Side-chain replacements in a minibinder against a Bacillus CdiI immunity protein

The target is a CdiI immunity protein domain-containing protein from Bacillus.

Target sequence: MEKVKNESLEEVSNFLSCYFHQDYDSMESAYEELLNEESRQYLISLVPLLRNFINNDWTIEEKNTLIDECADGVYFPYYEISPLEWLKQVTKKIELYVNR

Starting binder sequence: SNEDRAVRLLIYQLLNKIILSKFRYPPEYRDRFQELTRQTRQLLRDFRAGRITREEAIERIIEILRQYIALVEEVERELAQ

All structures and outcomes here come from computational prediction, and none is measured in an experiment.

Round 1. N16G, in the binder's first helix, leaves predicted affinity about the same. Binder Asn16 rests against target Ser13 and hydrogen-bonds to its backbone, as well as to target Asn14 and Ser17. Glycine offers only a backbone hydrogen bond to Ser13, and elsewhere the salt bridge from binder Arg24 to target Glu2 disappears. The asparagine's polar network appears dispensable. The starting design remains the incumbent.

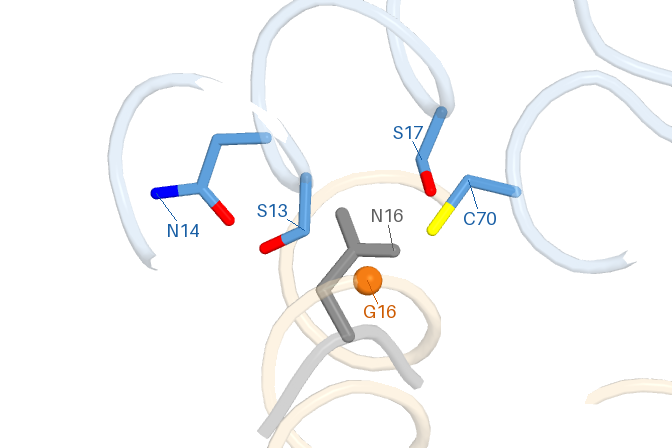
N16G is shown with target Ser13, Asn14, Ser17 and Cys70, with the old side chain in gray, the new residue in orange and target residues in blue. In every panel, a dashed line is a polar contact in that particular model; the discussion ignores those that don't recur across predictions.

Round 2. With F23D, predicted affinity decreases. Binder Phe23, late in the first helix, lies against target Trp58, Glu62, Thr65 and Leu66, whereas the aspartate variant cannot be placed reliably on the target. A short, negatively charged side chain probably suits neither the nonpolar surface nor the nearby glutamate, and phenylalanine stays.

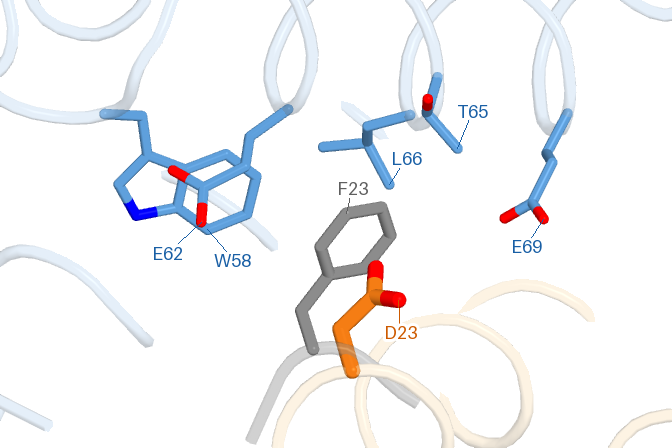
F23D is shown with target Trp58, Glu62, Thr65, Leu66 and Glu69.

Round 3. R45M, in the second helix, makes little difference to predicted affinity and is not kept. Both arginine and methionine only graze target Gln22, so there seems to be little contact to gain or lose. The bridge from binder Arg24 to target Glu2 again drops out without evident cost.

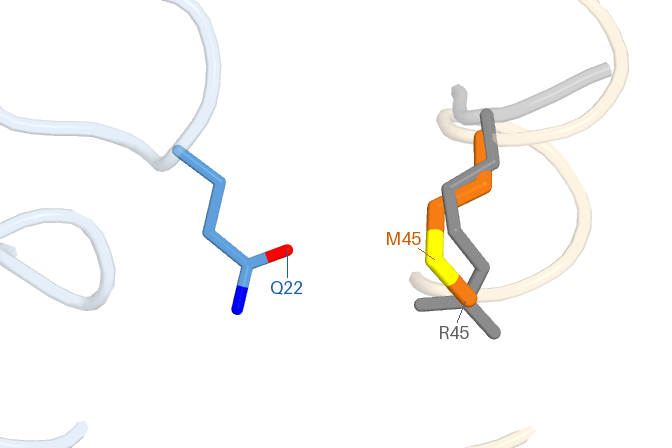
R45M appears beside target Gln22.

Round 4. R8A/I19V/L20M/R24K decreases predicted affinity. In the incumbent's first helix, Arg8 brushes target Asp23, Ile19 sits against target Glu69 and Cys70, Leu20 covers target Leu9, Glu10 and Leu66, and Arg24 pairs with target Glu2. The variant has no dependable bound structure. Altered packing at binder positions 19 and 20 is a plausible cause, but the four replacements cannot be separated.

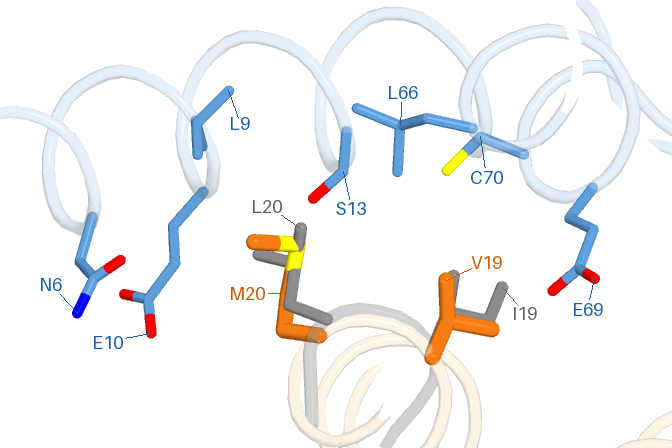
L20M and I19V are drawn with target residues including Leu9, Glu10, Leu66, Glu69 and Cys70.

Round 5. The single replacement L20E also decreases predicted affinity. Binder Leu20 normally fits against target Leu9, Glu10 and Leu66, and with glutamate there the binding geometry becomes uncertain. The likely difficulty is burying a carboxylate against two leucines and next to another acid.

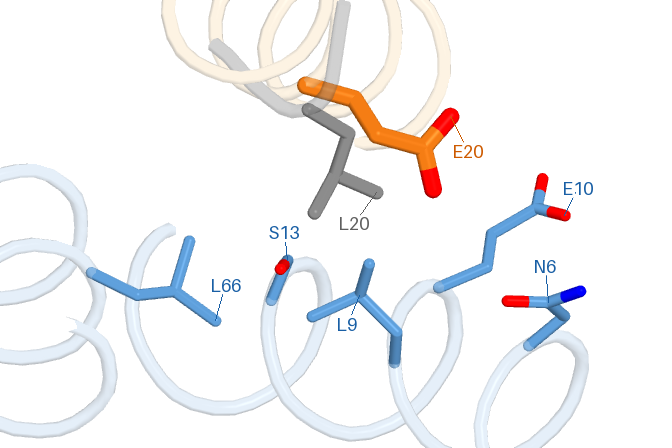
L20E is shown among target Asn6, Leu9, Glu10, Ser13 and Leu66.

Round 6. For N16K, predicted affinity decreases. Binder Asn16 lies close against target Ser13, Asn14 and Ser17, and the lysine variant yields no trustworthy complex. Since glycine is tolerated here, lost hydrogen bonds are an unlikely explanation. More probably, a long charged side chain does not fit where the helices meet.

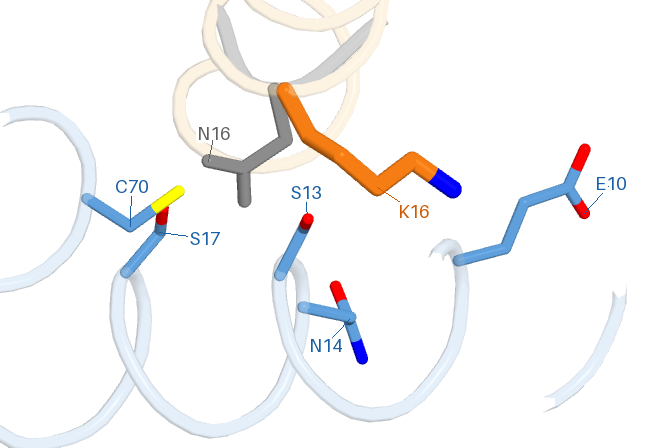
N16K is shown with target Glu10, Ser13, Asn14, Ser17 and Cys70.

Round 7. R5S/Y12N/L20Y/R45Q brings a decrease in predicted affinity. Binder Arg5 forms a salt bridge with target Glu37, while binder Tyr12 lies on target Ser17, Cys18 and His21 and hydrogen-bonds to His21 and Asp23. The replacements shorten both side chains, put a bulkier ring in place of binder Leu20 and alter the marginal contact of binder Arg45. No reliable arrangement emerges, and the loss cannot be assigned to any one change.

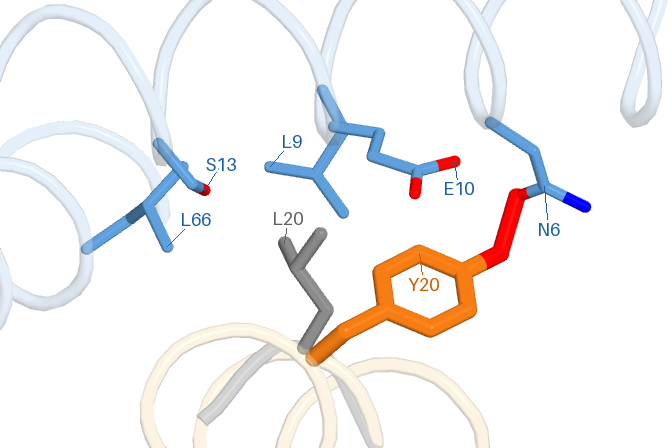
L20Y appears with target Asn6, Leu9, Glu10, Ser13 and Leu66.

Round 8. With F23M, predicted affinity is essentially unchanged. Methionine reaches the same target residues as phenylalanine: Trp58, Glu62, Thr65 and Leu66. Set beside the aspartate of round 2, this suggests that the patch needs a sizeable nonpolar side chain, though not necessarily a ring. The incumbent keeps Phe23.

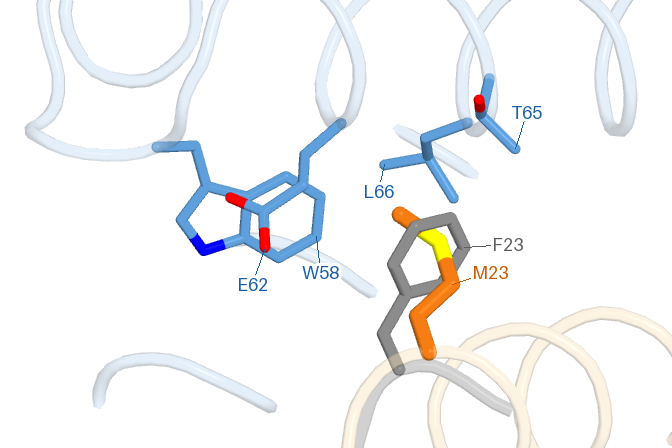
F23M is drawn against target Trp58, Glu62, Thr65 and Leu66.

Round 9. Q13E/K17R/R41K/R45H increases predicted affinity and becomes the incumbent. On the first helix little changes, as binder Glu13 still grazes target Asn14 and binder Arg17 preserves the salt bridge to target Glu10. On the second, binder Lys41 keeps the arginine's bridge to target Asp72 and its hydrogen bond to the target Glu69 backbone. It adds a salt bridge to Glu69, packing on Asp72 and a backbone hydrogen bond to target Gln22. Binder His45 hydrogen-bonds to target Asp23, where arginine only skimmed Gln22. Fuller engagement of these mostly acidic residues may explain the gain, although no replacement is tested alone.

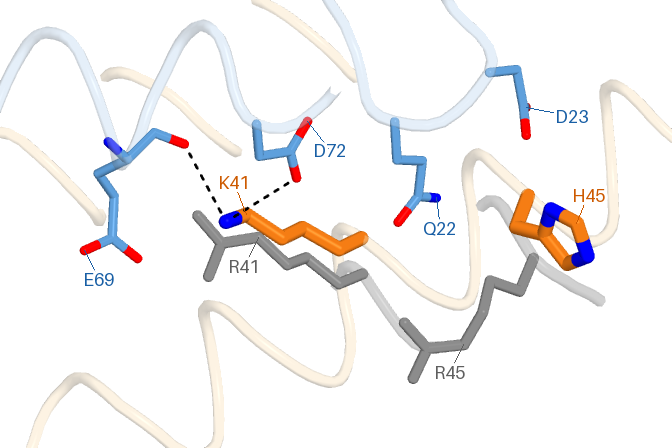
R41K and R45H are shown with target Gln22, Asp23, Glu69 and Asp72.

Round 10. L9V/Y12L/L20F decreases predicted affinity relative to the new incumbent. Binder Leu9 has no consistent target contact, but binder Tyr12 lies on target Ser17 and Cys18, and binder Leu20 on target Leu9, Glu10 and Leu66. The variant's position on the target is unresolved. All three new side chains are nonpolar, which hints that shape matters along this helix as well as hydrophobicity.

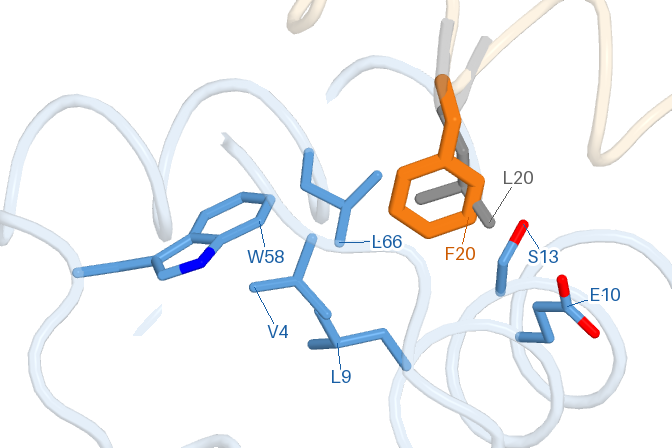
L20F is shown with target residues including Leu9, Glu10, Trp58 and Leu66.

Round 11. With R17H/L20D/K22R/F23W, predicted affinity decreases sharply. Binder Arg17 and Lys22 form salt bridges with target Glu10 and Glu69 respectively, flanking the patch around target Leu66 that binder Leu20 and Phe23 cover. The variant gives no reliable contacts to compare. Aspartate at position 20 may repeat the problem of glutamate in round 5, but the other replacements could contribute too.

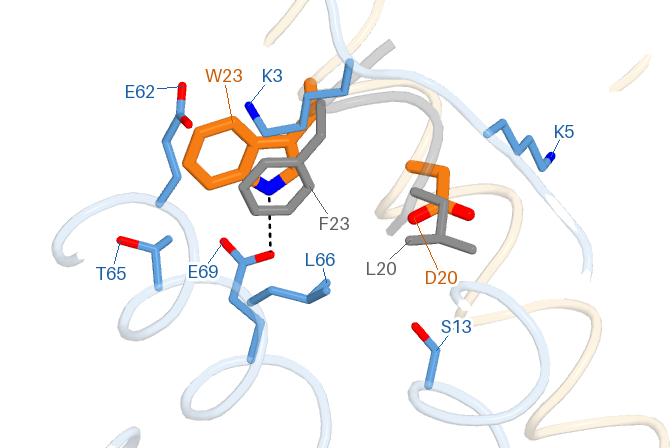
F23W and L20D are drawn with target residues including Ser13, Glu62, Thr65 and Leu66.

Round 12. R24L causes a large decrease in predicted affinity. It removes the charge with which binder Arg24 pairs with target Glu2, and the complex can no longer be modelled with confidence. The contacts do not explain so large a loss, since the same bridge vanishes harmlessly in rounds 1 and 3.

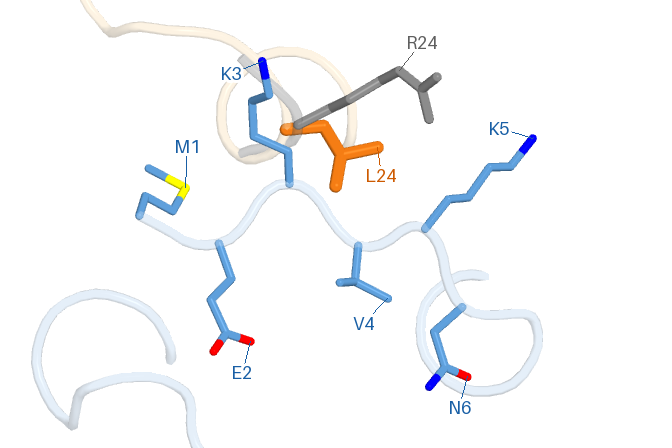
R24L appears beside target residues Met1 through Asn6.

Round 13. E13Q/N16G/R24L increases predicted affinity, and all three replacements are carried forward. The restored binder Gln13 rests on target Cys18, where glutamate only brushed target Asn14. Binder Gly16 trades the asparagine's contacts with target Ser13 and Ser17 for a backbone hydrogen bond to Ser13, and binder Leu24 meets target Asn6 in place of the bridge to Glu2. Elsewhere, binder Leu9 and Leu44 gain packing on target Cys18 and Gln22 respectively, and binder Tyr12 gains a hydrogen bond to target Asp23. Binder Arg5 loses its bridges to target Glu37 and Glu38, and binder Lys41 its bond to Gln22. N16G alone is neutral in the starting design and R24L alone is very damaging in round 12, so the effects depend on context. Removing a side chain and a negative charge may let the first helix settle differently.

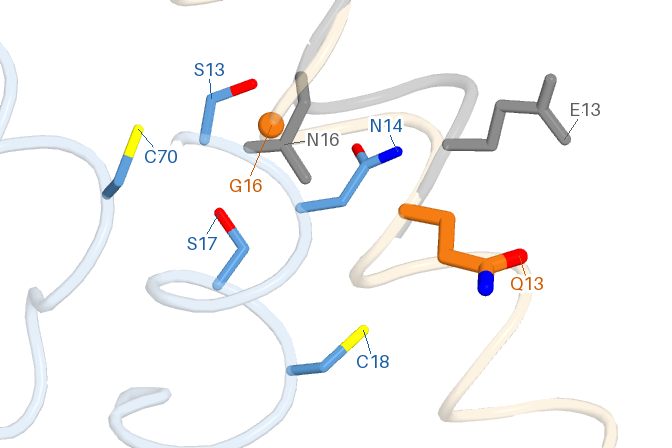
N16G and E13Q are shown with target Ser13, Asn14, Ser17, Cys18 and Cys70.

Round 14. With L44I, in the second helix, predicted affinity increases and the variant becomes the incumbent. Binder Leu44 presses on target Gln22, whereas isoleucine makes only glancing contact with Gln22 and Asp23. New packing appears far away, between binder Arg5 and target Glu37 and between binder Phe23 and target Glu69. The benefit may therefore come from a small shift in how the whole binder sits.

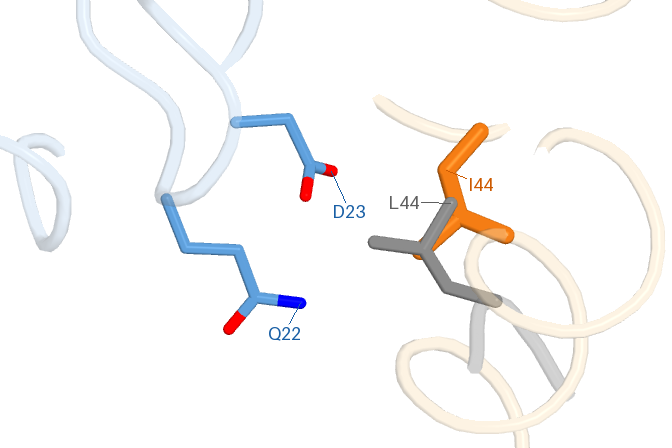
L44I is drawn beside target Gln22 and Asp23.

Round 15. L15I increases predicted affinity again and is adopted. Binder Leu15 scarcely reaches target Ser17, and isoleucine has no persistent target contact. The neighbouring binder Gly16 gains a backbone hydrogen bond to Ser17, while binder Tyr12 stops packing on that serine. The effect seems indirect, perhaps because the β-branched side chain adjusts the seating of the first helix.

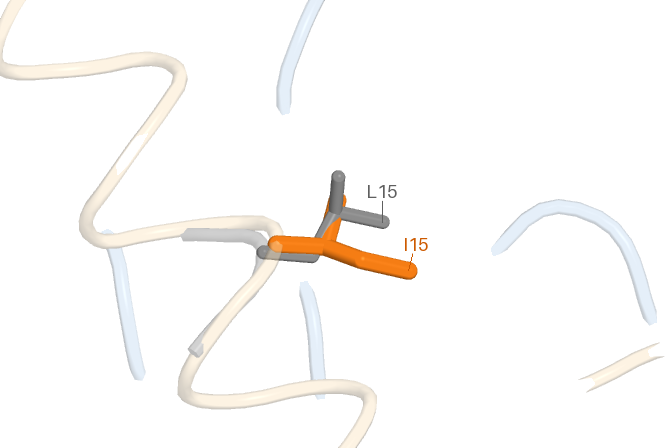
L15I is shown with no target residue near enough to be drawn.

Round 16. Q34E leaves predicted affinity about level and is not retained. Neither glutamine nor glutamate at this second-helix position makes lasting contact with the target, which is probably why the added charge matters so little.

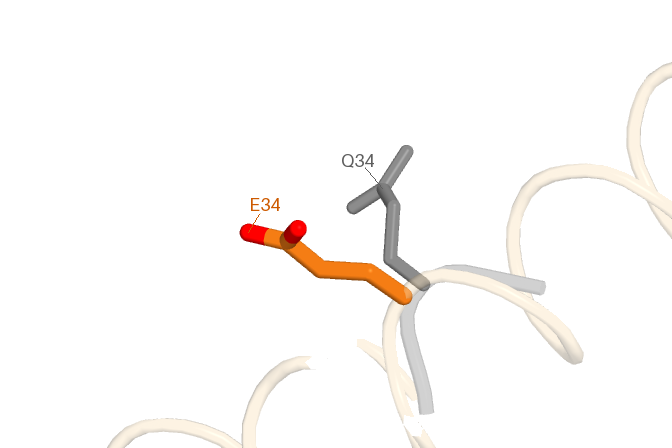
Q34E appears alone, with no target residue within drawing distance.

Round 17. For Y12Q/Q13F/K22Y/R48V, predicted affinity decreases greatly. Binder Gln12 still touches target Cys18 and His21 and makes a backbone hydrogen bond to Ser17, but lacks the tyrosine's bond to target Asp23. Binder Phe13 lies on target Asn14 instead of Cys18. Binder Tyr22 and Val48 give up the salt bridges to target Glu69 and Asp23 respectively, and binder Phe23 also loses contact with Glu69. A new bridge from binder Arg8 to target Glu33 does not compensate. The combined loss of partners for Asp23 and Glu69 is a likely cause.

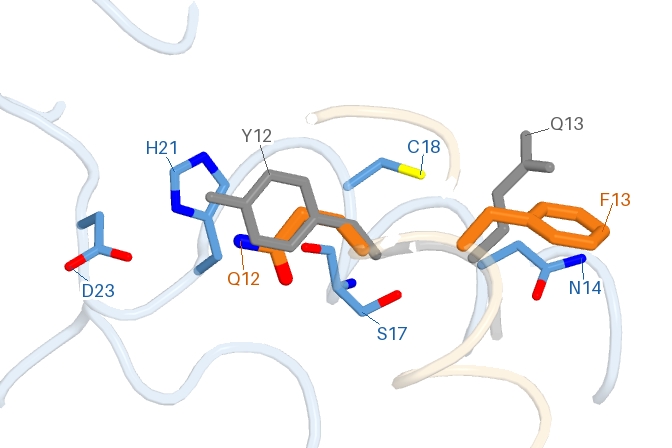
Y12Q and Q13F are shown with target Asn14, Ser17, Cys18, His21 and Asp23.

Round 18. L9R/I19G/K22A produces a steep decrease in predicted affinity. Binder Arg9 keeps the leucine's contact with target Cys18 and adds a salt bridge to target Glu38, and binder Leu24 now reaches target Trp58. However, binder Gly19 and Ala22 abandon the packing on target Glu69 and Cys70 and the bridge to Glu69. Binder Tyr12, Gly16 and Phe23 also lose their respective contacts with target Cys18, Ser17 and Glu69. Uncovering the surface around Glu69 plausibly outweighs the gains.

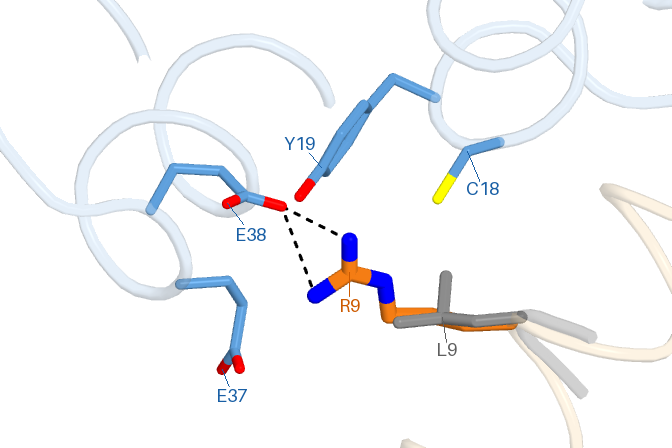
L9R is drawn with target Cys18, Tyr19, Glu37 and Glu38.

Round 19. Y12W/R17M/L20K/F23N decreases predicted affinity by a wide margin. In the incumbent, binder Tyr12 engages target Cys18, His21 and Asp23, binder Arg17 leans on target Glu10, and binder Leu20 and Phe23 together cover target Leu9, Trp58 and Leu66. The variant has no well-defined binding mode. Placing charged or polar groups on that nonpolar patch echoes rounds 2 and 5, although their share of the loss is not isolated.

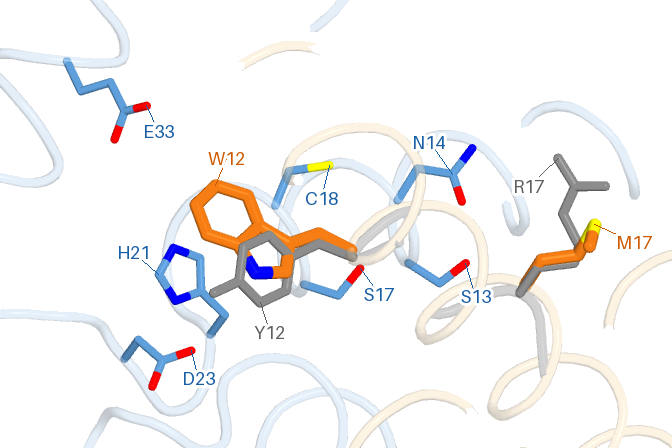
Y12W and R17M are shown with the variant laid onto the earlier design's pose, near target residues including Asn14, Ser17, Cys18, His21 and Asp23.

The best design overall is the incumbent from round 15, whose predicted affinity is far higher than that of the start and whose interface is modelled with confidence. It carries L15I/N16G/K17R/R24L/R41K/L44I/R45H, with position 13 back at its original glutamine.

Final binder sequence: SNEDRAVRLLIYQLIGRIILSKFLYPPEYRDRFQELTRQTKQLIHDFRAGRITREEAIERIIEILRQYIALVEEVERELAQ

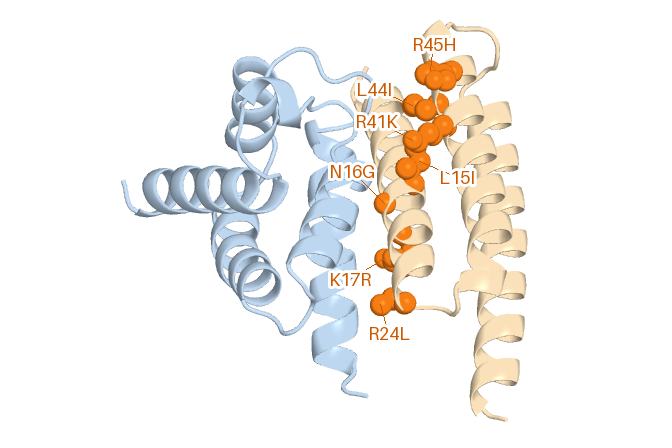
The whole final complex is shown with the target in pale blue, the binder in pale orange and the side chains that differ from the start as orange spheres.

Against this target, the predictions favor a binder helix that covers the nonpolar patch of target Leu9, Trp58 and Leu66. That means leucine at binder position 20, where every variant carrying a replacement fares worse, and phenylalanine or methionine at 23. Beside them, binder Ile19 covers target Glu69 and Cys70. Binder position 16 is best kept small, with glycine or asparagine accommodated and lysine disfavored. Binder Leu9, Tyr12 and Gln13 gather around target Cys18, and the tyrosine also reaches target His21 and Asp23.

Around this core, the predictions favor positive side chains facing the target's acids: binder Arg5 near target Glu33 and Glu37, binder Lys22 at target Glu69, binder Lys41 at target Asp72 and binder Arg48 at target Asp23. Support for these pairs, for Ile19 and for the group around Cys18 comes from modelled contacts and combined replacements. Isoleucines at binder positions 15 and 44 each help as single replacements despite little direct contact, whereas leucine at 24 is favored only in the company of Gln13 and Gly16. The changes to avoid are charge at binder positions 20 and 23, a long charged side chain at 16, and combinations that strip away the partners of target Asp23 and Glu69.